Mutating a minibinder against a Volvox MAGE domain-containing protein

The target is a MAGE domain-containing protein from Volvox carteri f. nagariensis.

Target sequence: MAAKVLKGYLFEAVMHAALATGGKFDVLPLDPKTLERGKEEKLDIPECKQYNIFTDNEVHGMMSTKMDTYLRPKSSNFPVIDALMVLAMYLFQMTVSAMKEINADDLEDVFKRLGISAPGQEGRQPSLYFVVDPSIYNKFKVRAGTKKRKACEEREAAWPPDPKKHERSANTRLYILRGCSSCSPGGSTG

Starting binder sequence: LSVDEELRELRRLERRVLAVAAPYERLVESKMSPENRRRLERYMRERRREIRREYRRVVREIRRRA

Predicted structure:
Amino acid sequence: MAAKVLKGYLFEAVMHAALATGGKFDVLPLDPKTLERGKEEKLDIPECKQYNIFTDNEVHGMMSTKMDTYLRPKSSNFPVIDALMVLAMYLFQMTVSAMKEINADDLEDVFKRLGISAPGQEGRQPSLYFVVDPSIYNKFKVRAGTKKRKACEEREAAWPPDPKKHERSANTRLYILRGCSSCSPGGSTG
Amino acid sequence: LSVDEELRELRRLERRVLAVAAPYERLVESKMSPENRRRLERYMRERRREIRREYRRVVREIRRRA
Repeated sequence: MAAKVLKGYLFEAVMHAALATGGKFDVLPLDPKTLERGKEEKLDIPECKQYNIFTDNEVHGMMSTKMDTYLRPKSSNFPVIDALMVLAMYLFQMTVSAMKEINADDLEDVFKRLGISAPGQEGRQPSLYFVVDPSIYNKFKVRAGTKKRKACEEREAAWPPDPKKHERSANTRLYILRGCSSCSPGGSTG
Repeated sequence: LSVDEELRELRRLERRVLAVAAPYERLVESKMSPENRRRLERYMRERRREIRREYRRVVREIRRRA
């Protein structure tokens, strides 16, 4: 319990290594409106030949780097994502928690900061992967967050995206990705 | 678990976290420009400091509860 933050650091370090190396991973697609799990699929991630750490000042240009690049924000407080891959426009959020909330405004803002164009101009379709510890993979939940309505004190759901307001987020595929065991460096990927 | 057992388990966890970073650095080092290698070095130094701070915080919490 008290060591959850340290366990999170371990898992994150393992998963950065595993994802940048590439391989085959188990994923569960999520319905973009209901966030319900679909049928398990295999994801084939090619090895990234380049690895960059970017600062807040550099965020806008990151999707223009080489296609085989694995990108990490320098800031530990960067919103929504812990890493991304340029080639397939894969975004990753790593967690040891059994539940995460998703917010369309936050995701849309991240896309805009990265310089990702609206779907009509960008040919690549983004994917957001919730990378989770294997022990929670089958029970991990993604839920809509809440946000305050400006005109009143009422709260409303922060998901699903409004296709006109959250164009990039509405075009994003969502998945849960089975992570590697944090107890074994370079552990098997399945 | 006793306090001593908790502290030993916490120390093992800290060592594993710190040990996992080094193989990753070796794996990707040849894939980086000199500028990005310096950024990785700075990032890893900062991350190791954060890990050690968190370790010390948890030690204090375990001892406070004892």

All structures and outcomes here are computed predictions, untested by experiment.

Binder Ile51, in helix 2, rests against target Tyr9. What is the predicted binding verdict on Ile51Ala?

Result: Unfavorable, with weaker binding predicted. The mutant cannot be placed reliably, perhaps because alanine is too short to cover the tyrosine ring in this arrangement. The starting design remains the parent.

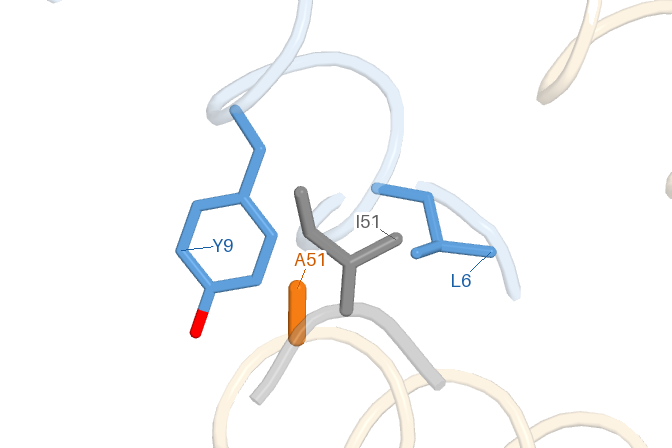
Ile51Ala overlaid on the parent's pose near target Leu6 and Tyr9, with the old side chain gray, the new one orange and target residues blue. Dashes in these pictures mark polar contacts in a single prediction; the description keeps to bonds found in a majority of the models.

Binder Asn36, in helix 2, hydrogen-bonds to target Asn52. Does Asn36Phe make this a better binder in the prediction?

Result: No, a worse one, with no dependable pose. Phenylalanine's side chain cannot hydrogen-bond as an amide does, which may matter beside this target strand.

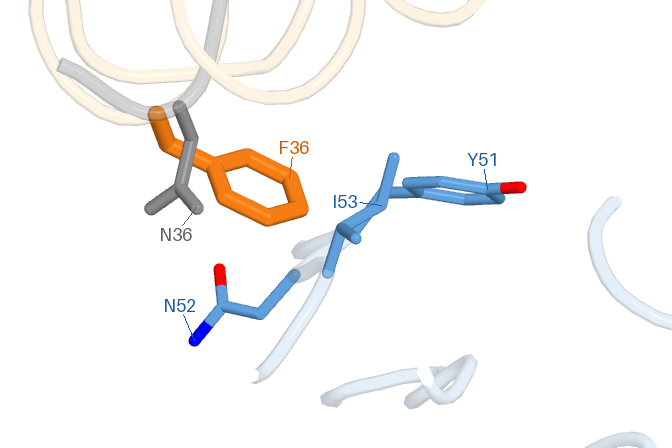
Asn36Phe overlaid on the parent's pose near target Tyr51, Asn52 and Ile53.

In helix 2, binder Tyr43 lies against target Ile53, while Arg48 has no lasting target contact. Is predicted binding weaker or stronger with Tyr43His and Arg48Ala?

Result: Weaker, and the binder's position becomes uncertain. The smaller, more polar histidine may cover the isoleucine poorly, though either mutation could be responsible.

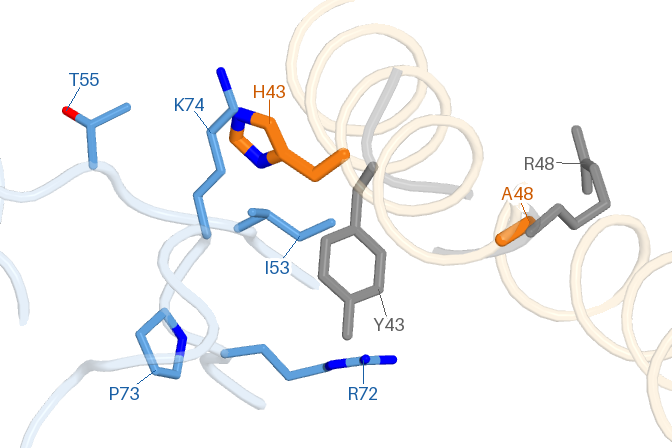
Tyr43His and Arg48Ala overlaid on the parent's pose near target Ile53, Arg72 and Lys74.

Binder Arg47 forms a salt bridge with target Glu12 but also sits near the like charge of target Arg72. Arg65, further along helix 2, has no consistent partner. Do Arg47Asn and Arg65Trp leave predicted binding intact?

Result: No, they impair it, and no clear pose emerges. Short, neutral asparagine cannot form the salt bridge, a plausible cost, but the tryptophan may also contribute.

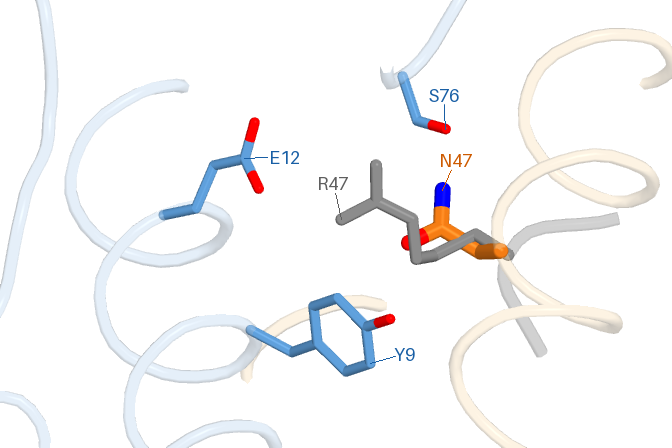
Arg47Asn overlaid on the parent's pose near target Tyr9, Glu12 and Ser76.

Binder Asn36 still has its hydrogen bond to target Asn52. Is Asn36Gln predicted to be a help, a hindrance or neither?

Result: A large help. Gln36 lies against target Asn52 and hydrogen-bonds to the backbone of target Ile53. Binder Lys31 gains packing with target Cys48 and Gln50, and binder Arg39 with target Ile53. The extra methylene probably lets the amide reach the strand's backbone, a bond phenylalanine cannot offer. This mutant becomes the parent.

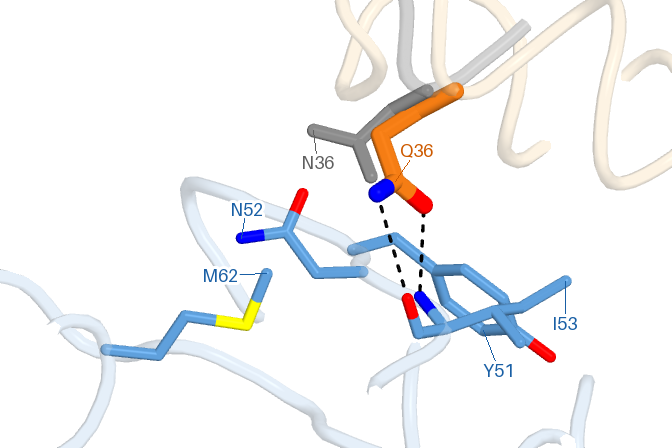
Asn36Gln beside target Tyr51, Asn52, Ile53 and Met62.

In helix 2, binder Arg39 lies along target Ile53, hydrogen-bonds to its backbone and forms a salt bridge with target Glu58. Binder Val58 touches target Ala2. How does the prediction judge Arg39Lys with Val58Ile?

Result: Unfavorably, with weaker binding expected. Lys39 keeps the hydrogen bond and salt bridge but loses the packing, while Ile58 still meets target Ala2. Some contacts appear elsewhere, though binder Lys31 stops packing against target Cys48. Arginine's broad, flat tip may suit the site better, but the two mutations are not separated.

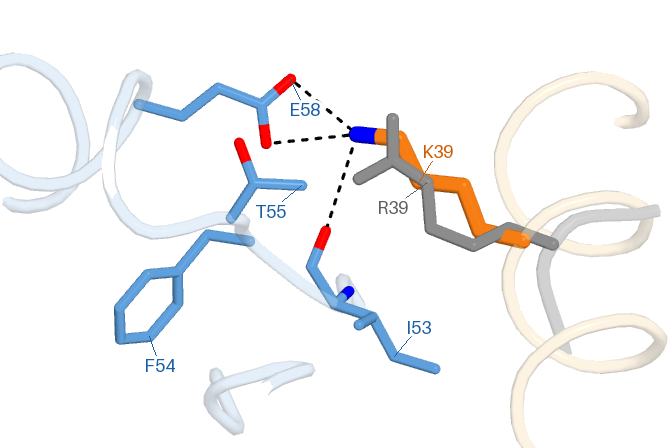
Arg39Lys beside target Ile53, Phe54, Thr55 and Glu58.

In the Gln36 parent, binder Ile51 still leans on target Tyr9. Is Ile51Ala expected to make this version a better binder?

Result: No, a much worse one. Ala51 only grazes target Val5, and the binder shifts. Its helix 1 gains contacts with target Ala3 and Leu6 but loses others with target Lys7 and Leu10. In this background, the rearrangement apparently fails to replace the lost packing on the tyrosine.

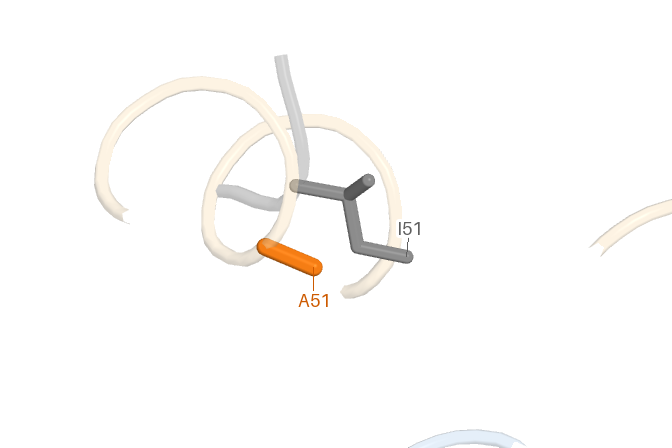
Ile51Ala with the parent overlaid on the mutant's pose and no target residue near enough to draw.

Binder Arg39 links target Ile53 and Glu58. Weaker or stronger: what is predicted for Arg39Thr?

Result: Much weaker, with no trustworthy pose. Threonine is uncharged and probably too short to reach either partner. As a lone mutation, it shows that the prediction depends heavily on this position.

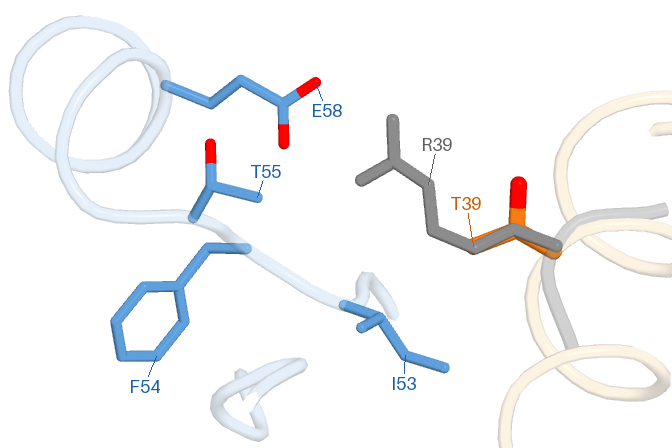
Arg39Thr beside target Ile53, Phe54, Thr55 and Glu58.

In the binder's loop, Lys31 runs along target Glu47 through Gln50, forms a salt bridge with Glu47 and makes a backbone-to-backbone hydrogen bond with target Tyr51. Binder Met32 rests on that tyrosine. Does predicted binding survive Lys31Arg and Met32Arg?

Result: No, it is severely impaired, and the binder finds no settled position. Position 31 keeps its charge, so the cause may be arginine's bulkier tip, the loss of nonpolar methionine, or both.

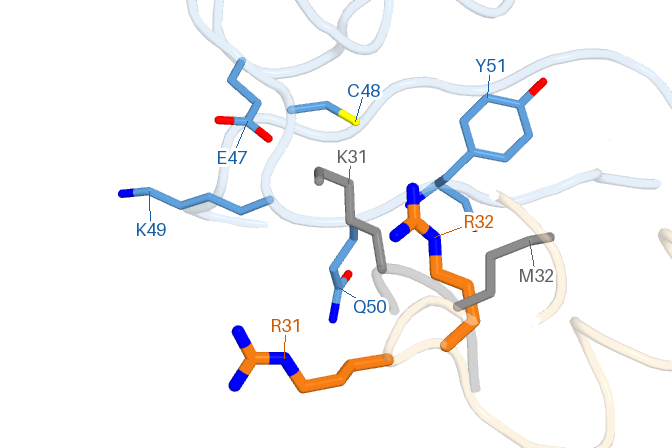
Lys31Arg and Met32Arg overlaid on the parent's pose near target Glu47 through Tyr51.

Binder Lys31 pairs with target Glu47, binder Tyr43 touches and hydrogen-bonds to target Arg72, and binder Arg57, in helix 2, just brushes target Ala2. Would Lys31Trp, Tyr43Trp and Arg57Trp together help or hinder predicted binding, or do neither?

Result: They hinder it greatly, leaving the pose unresolved. The large rings remove lysine's charge and tyrosine's hydroxyl and may crowd the interface, but no single mutation can be blamed.

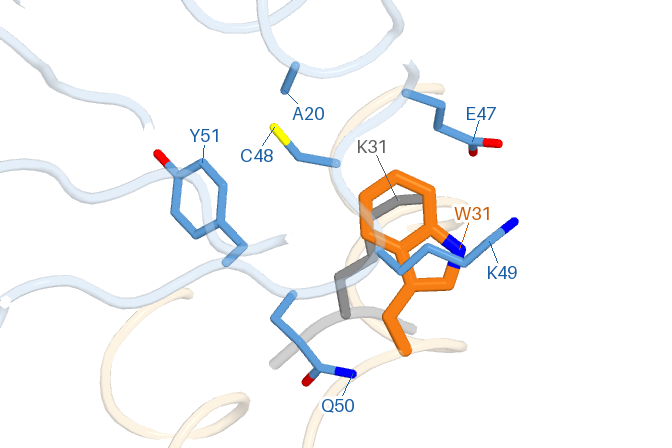
Lys31Trp beside target Ala20 and Glu47 through Tyr51.

Binder Lys31 stretches along the target's Glu47 to Gln50 segment. What verdict does the prediction give on Lys31His alone?

Result: Very unfavorable, with much weaker binding expected and no reliable placement. Histidine is shorter and mostly neutral. Together with the arginine and tryptophan mutants, this suggests that the site favors both lysine's slender chain and its charge.

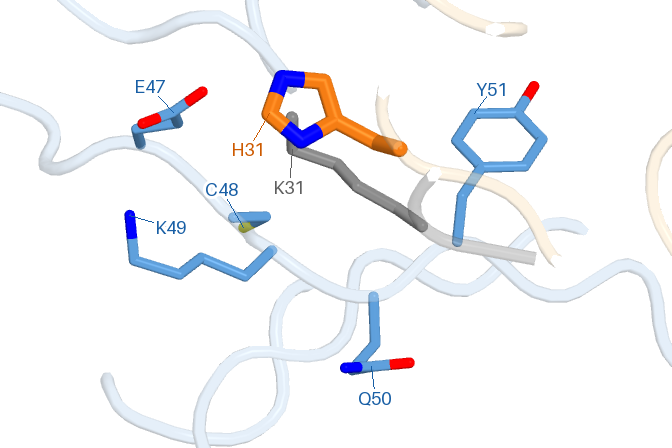
Lys31His beside target Glu47 through Tyr51.

Binder Pro23, in helix 1, has no regular target contact, while binder Arg47 and Ile51 both lie against target Tyr9. Do Pro23His, Arg47Lys and Ile51Ala make a better binder in the prediction?

Result: Yes, they do. His23 stays out of contact, Lys47 keeps the tyrosine contact and Ala51 only skims target Leu6. The binder shifts, bringing its Glu14, Val17 and Leu18 onto target Leu6, while its Leu13 leaves target Leu6 and Lys7 and its Tyr24 leaves target Ala17.

Ile51Ala alone lowers predicted binding in both earlier parents, so its companions apparently offset or alter its effect. Replacing proline may let helix 1 settle differently, but the contacts do not establish this. All three mutations pass into the new parent.

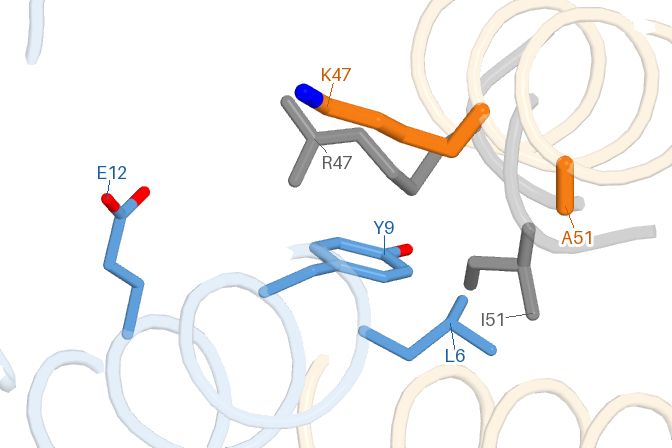
Arg47Lys and Ile51Ala beside target Leu6, Tyr9 and Glu12.

In helix 1, binder Val20 touches target Leu10, and binder Ala21 touches target Tyr9 and Leu10. Binder Tyr43 now only brushes target Tyr9, Glu12, Arg72 and Lys74. Is the binder with Val20Ile, Ala21Val and Tyr43Phe predicted to be weaker or stronger?

Result: Much weaker. Ile20 stays on target Leu10, Val21 keeps only target Tyr9, and Phe43 rests on target Arg72. The pose moves, detaching binder Leu18 from target Leu6 and Tyr9. Added bulk may displace helix 1, although the missing hydroxyl could also matter.

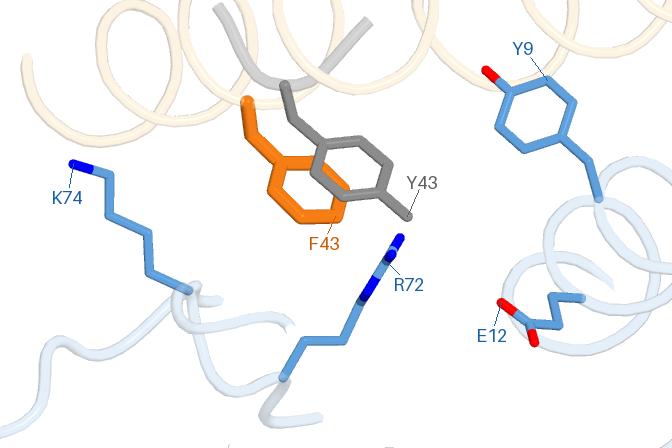
Tyr43Phe beside target Tyr9, Glu12, Arg72 and Lys74.

Binder Val17, in helix 1, sits against target Leu6 and Leu10, and binder Ala21 against target Tyr9 and Leu10. Do Val17Phe and Ala21Trp preserve predicted binding?

Result: No, they reduce it. In a shifted pose, Phe17 meets target Tyr9 and Trp21 meets target Ala13, while binder Glu14 and Leu18 lose target Leu6. One or both rings may be too large for close packing between the helices.

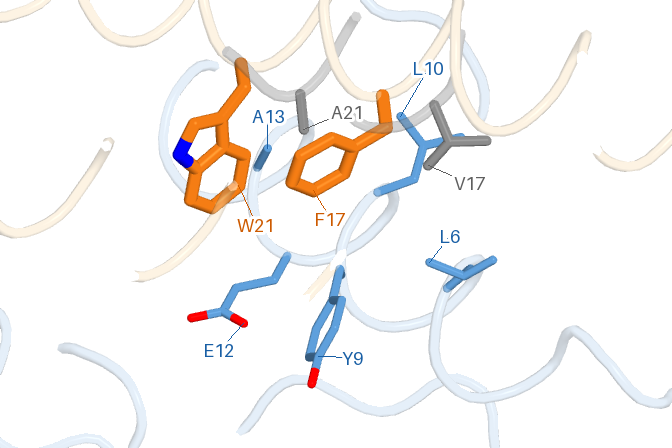
Val17Phe and Ala21Trp beside target Leu6, Tyr9, Leu10, Glu12 and Ala13.

In helix 1, binder Glu14 touches target Leu6, and binder Glu25 touches target Ala13 and forms a salt bridge with target Arg72. In helix 2, binder Leu40 lies on target Ile53. Are Glu14Arg, Glu25Arg and Leu40Glu a predicted help, a hindrance or neither?

Result: A major hindrance. Neither new arginine holds a target contact, and the binder moves. Glu40 stays on target Ile53 and takes over the salt bridge to target Arg72, yet this does not rescue the mutant. Possible costs include repulsion between binder Arg25 and target Arg72, and a charge placed against nonpolar isoleucine.

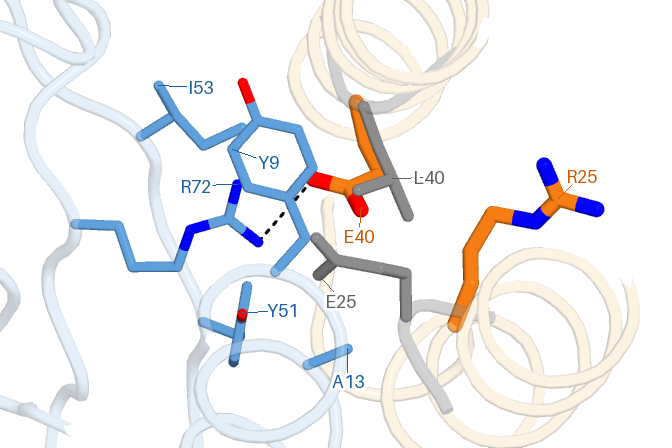
Glu25Arg and Leu40Glu beside target Tyr9, Ala13, Tyr51, Ile53 and Arg72.

In helix 1, binder Glu9 has no persistent target contact, and binder Ala21 nestles against target Tyr9 and Leu10. What is the predicted verdict on Glu9Gln with Ala21Glu?

Result: Very favorable, with much stronger binding predicted. Gln9 remains out of contact, while Glu21 touches target Ala13 and forms a salt bridge with target Arg72. The pose shifts so that binder Leu13 meets target Leu6, Lys7 and Leu10, as binder Glu14, Val17 and Leu18 leave target Leu6. The charge pairing, which valine and tryptophan cannot provide, is a likely reason, though neither mutation is tested alone. Both are kept.

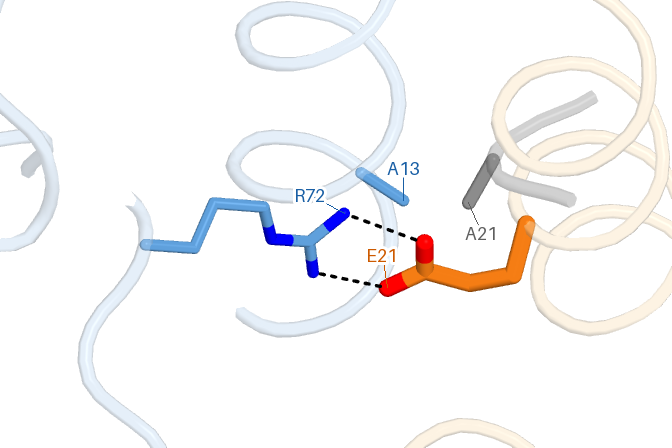
Ala21Glu near target Ala13 and Arg72, with the parent overlaid on the mutant's pose.

This mutant is the best design overall, with a confidently modelled interface and much stronger predicted binding than the start. It carries Glu9Gln, Ala21Glu, Pro23His, Asn36Gln, Arg47Lys and Ile51Ala.

Final binder sequence: LSVDEELRQLRRLERRVLAVEAHYERLVESKMSPEQRRRLERYMREKRREARREYRRVVREIRRRA

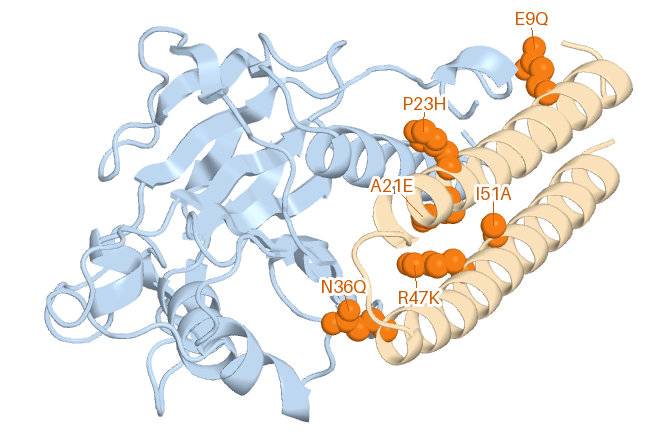
The whole final complex, with the target pale blue, the binder pale orange and side chains that differ from the start as orange spheres.

The predictions favor a firm hold on the target's stretch from Glu47 to Ile53. Single mutations give the clearest evidence, supporting binder Lys31 for its slender reach to target Glu47, Gln36 for an amide that finds the strand's backbone, and Arg39 for a long, positive link between target Ile53 and Glu58. Nonpolar binder Met32 and Leu40 cover target Tyr51 and Ile53.

Combined mutations suggest, less certainly, that target Arg72 favors an acidic side chain at binder position 21 and a tyrosine at 43. The target helix bearing Leu6, Tyr9, Leu10 and Ala13 appears to suit modest aliphatic side chains such as binder Leu13, Val17 and Val20.

The predictions argue against replacing binder Lys31, shortening position 39, putting an aromatic ring at 36, crowding helix 1 with bulky hydrophobic residues, or reversing the charge of binder Glu25. They also disfavor trimming binder Ile51 on its own, since alanine there enters an improved design only alongside His23 and Lys47.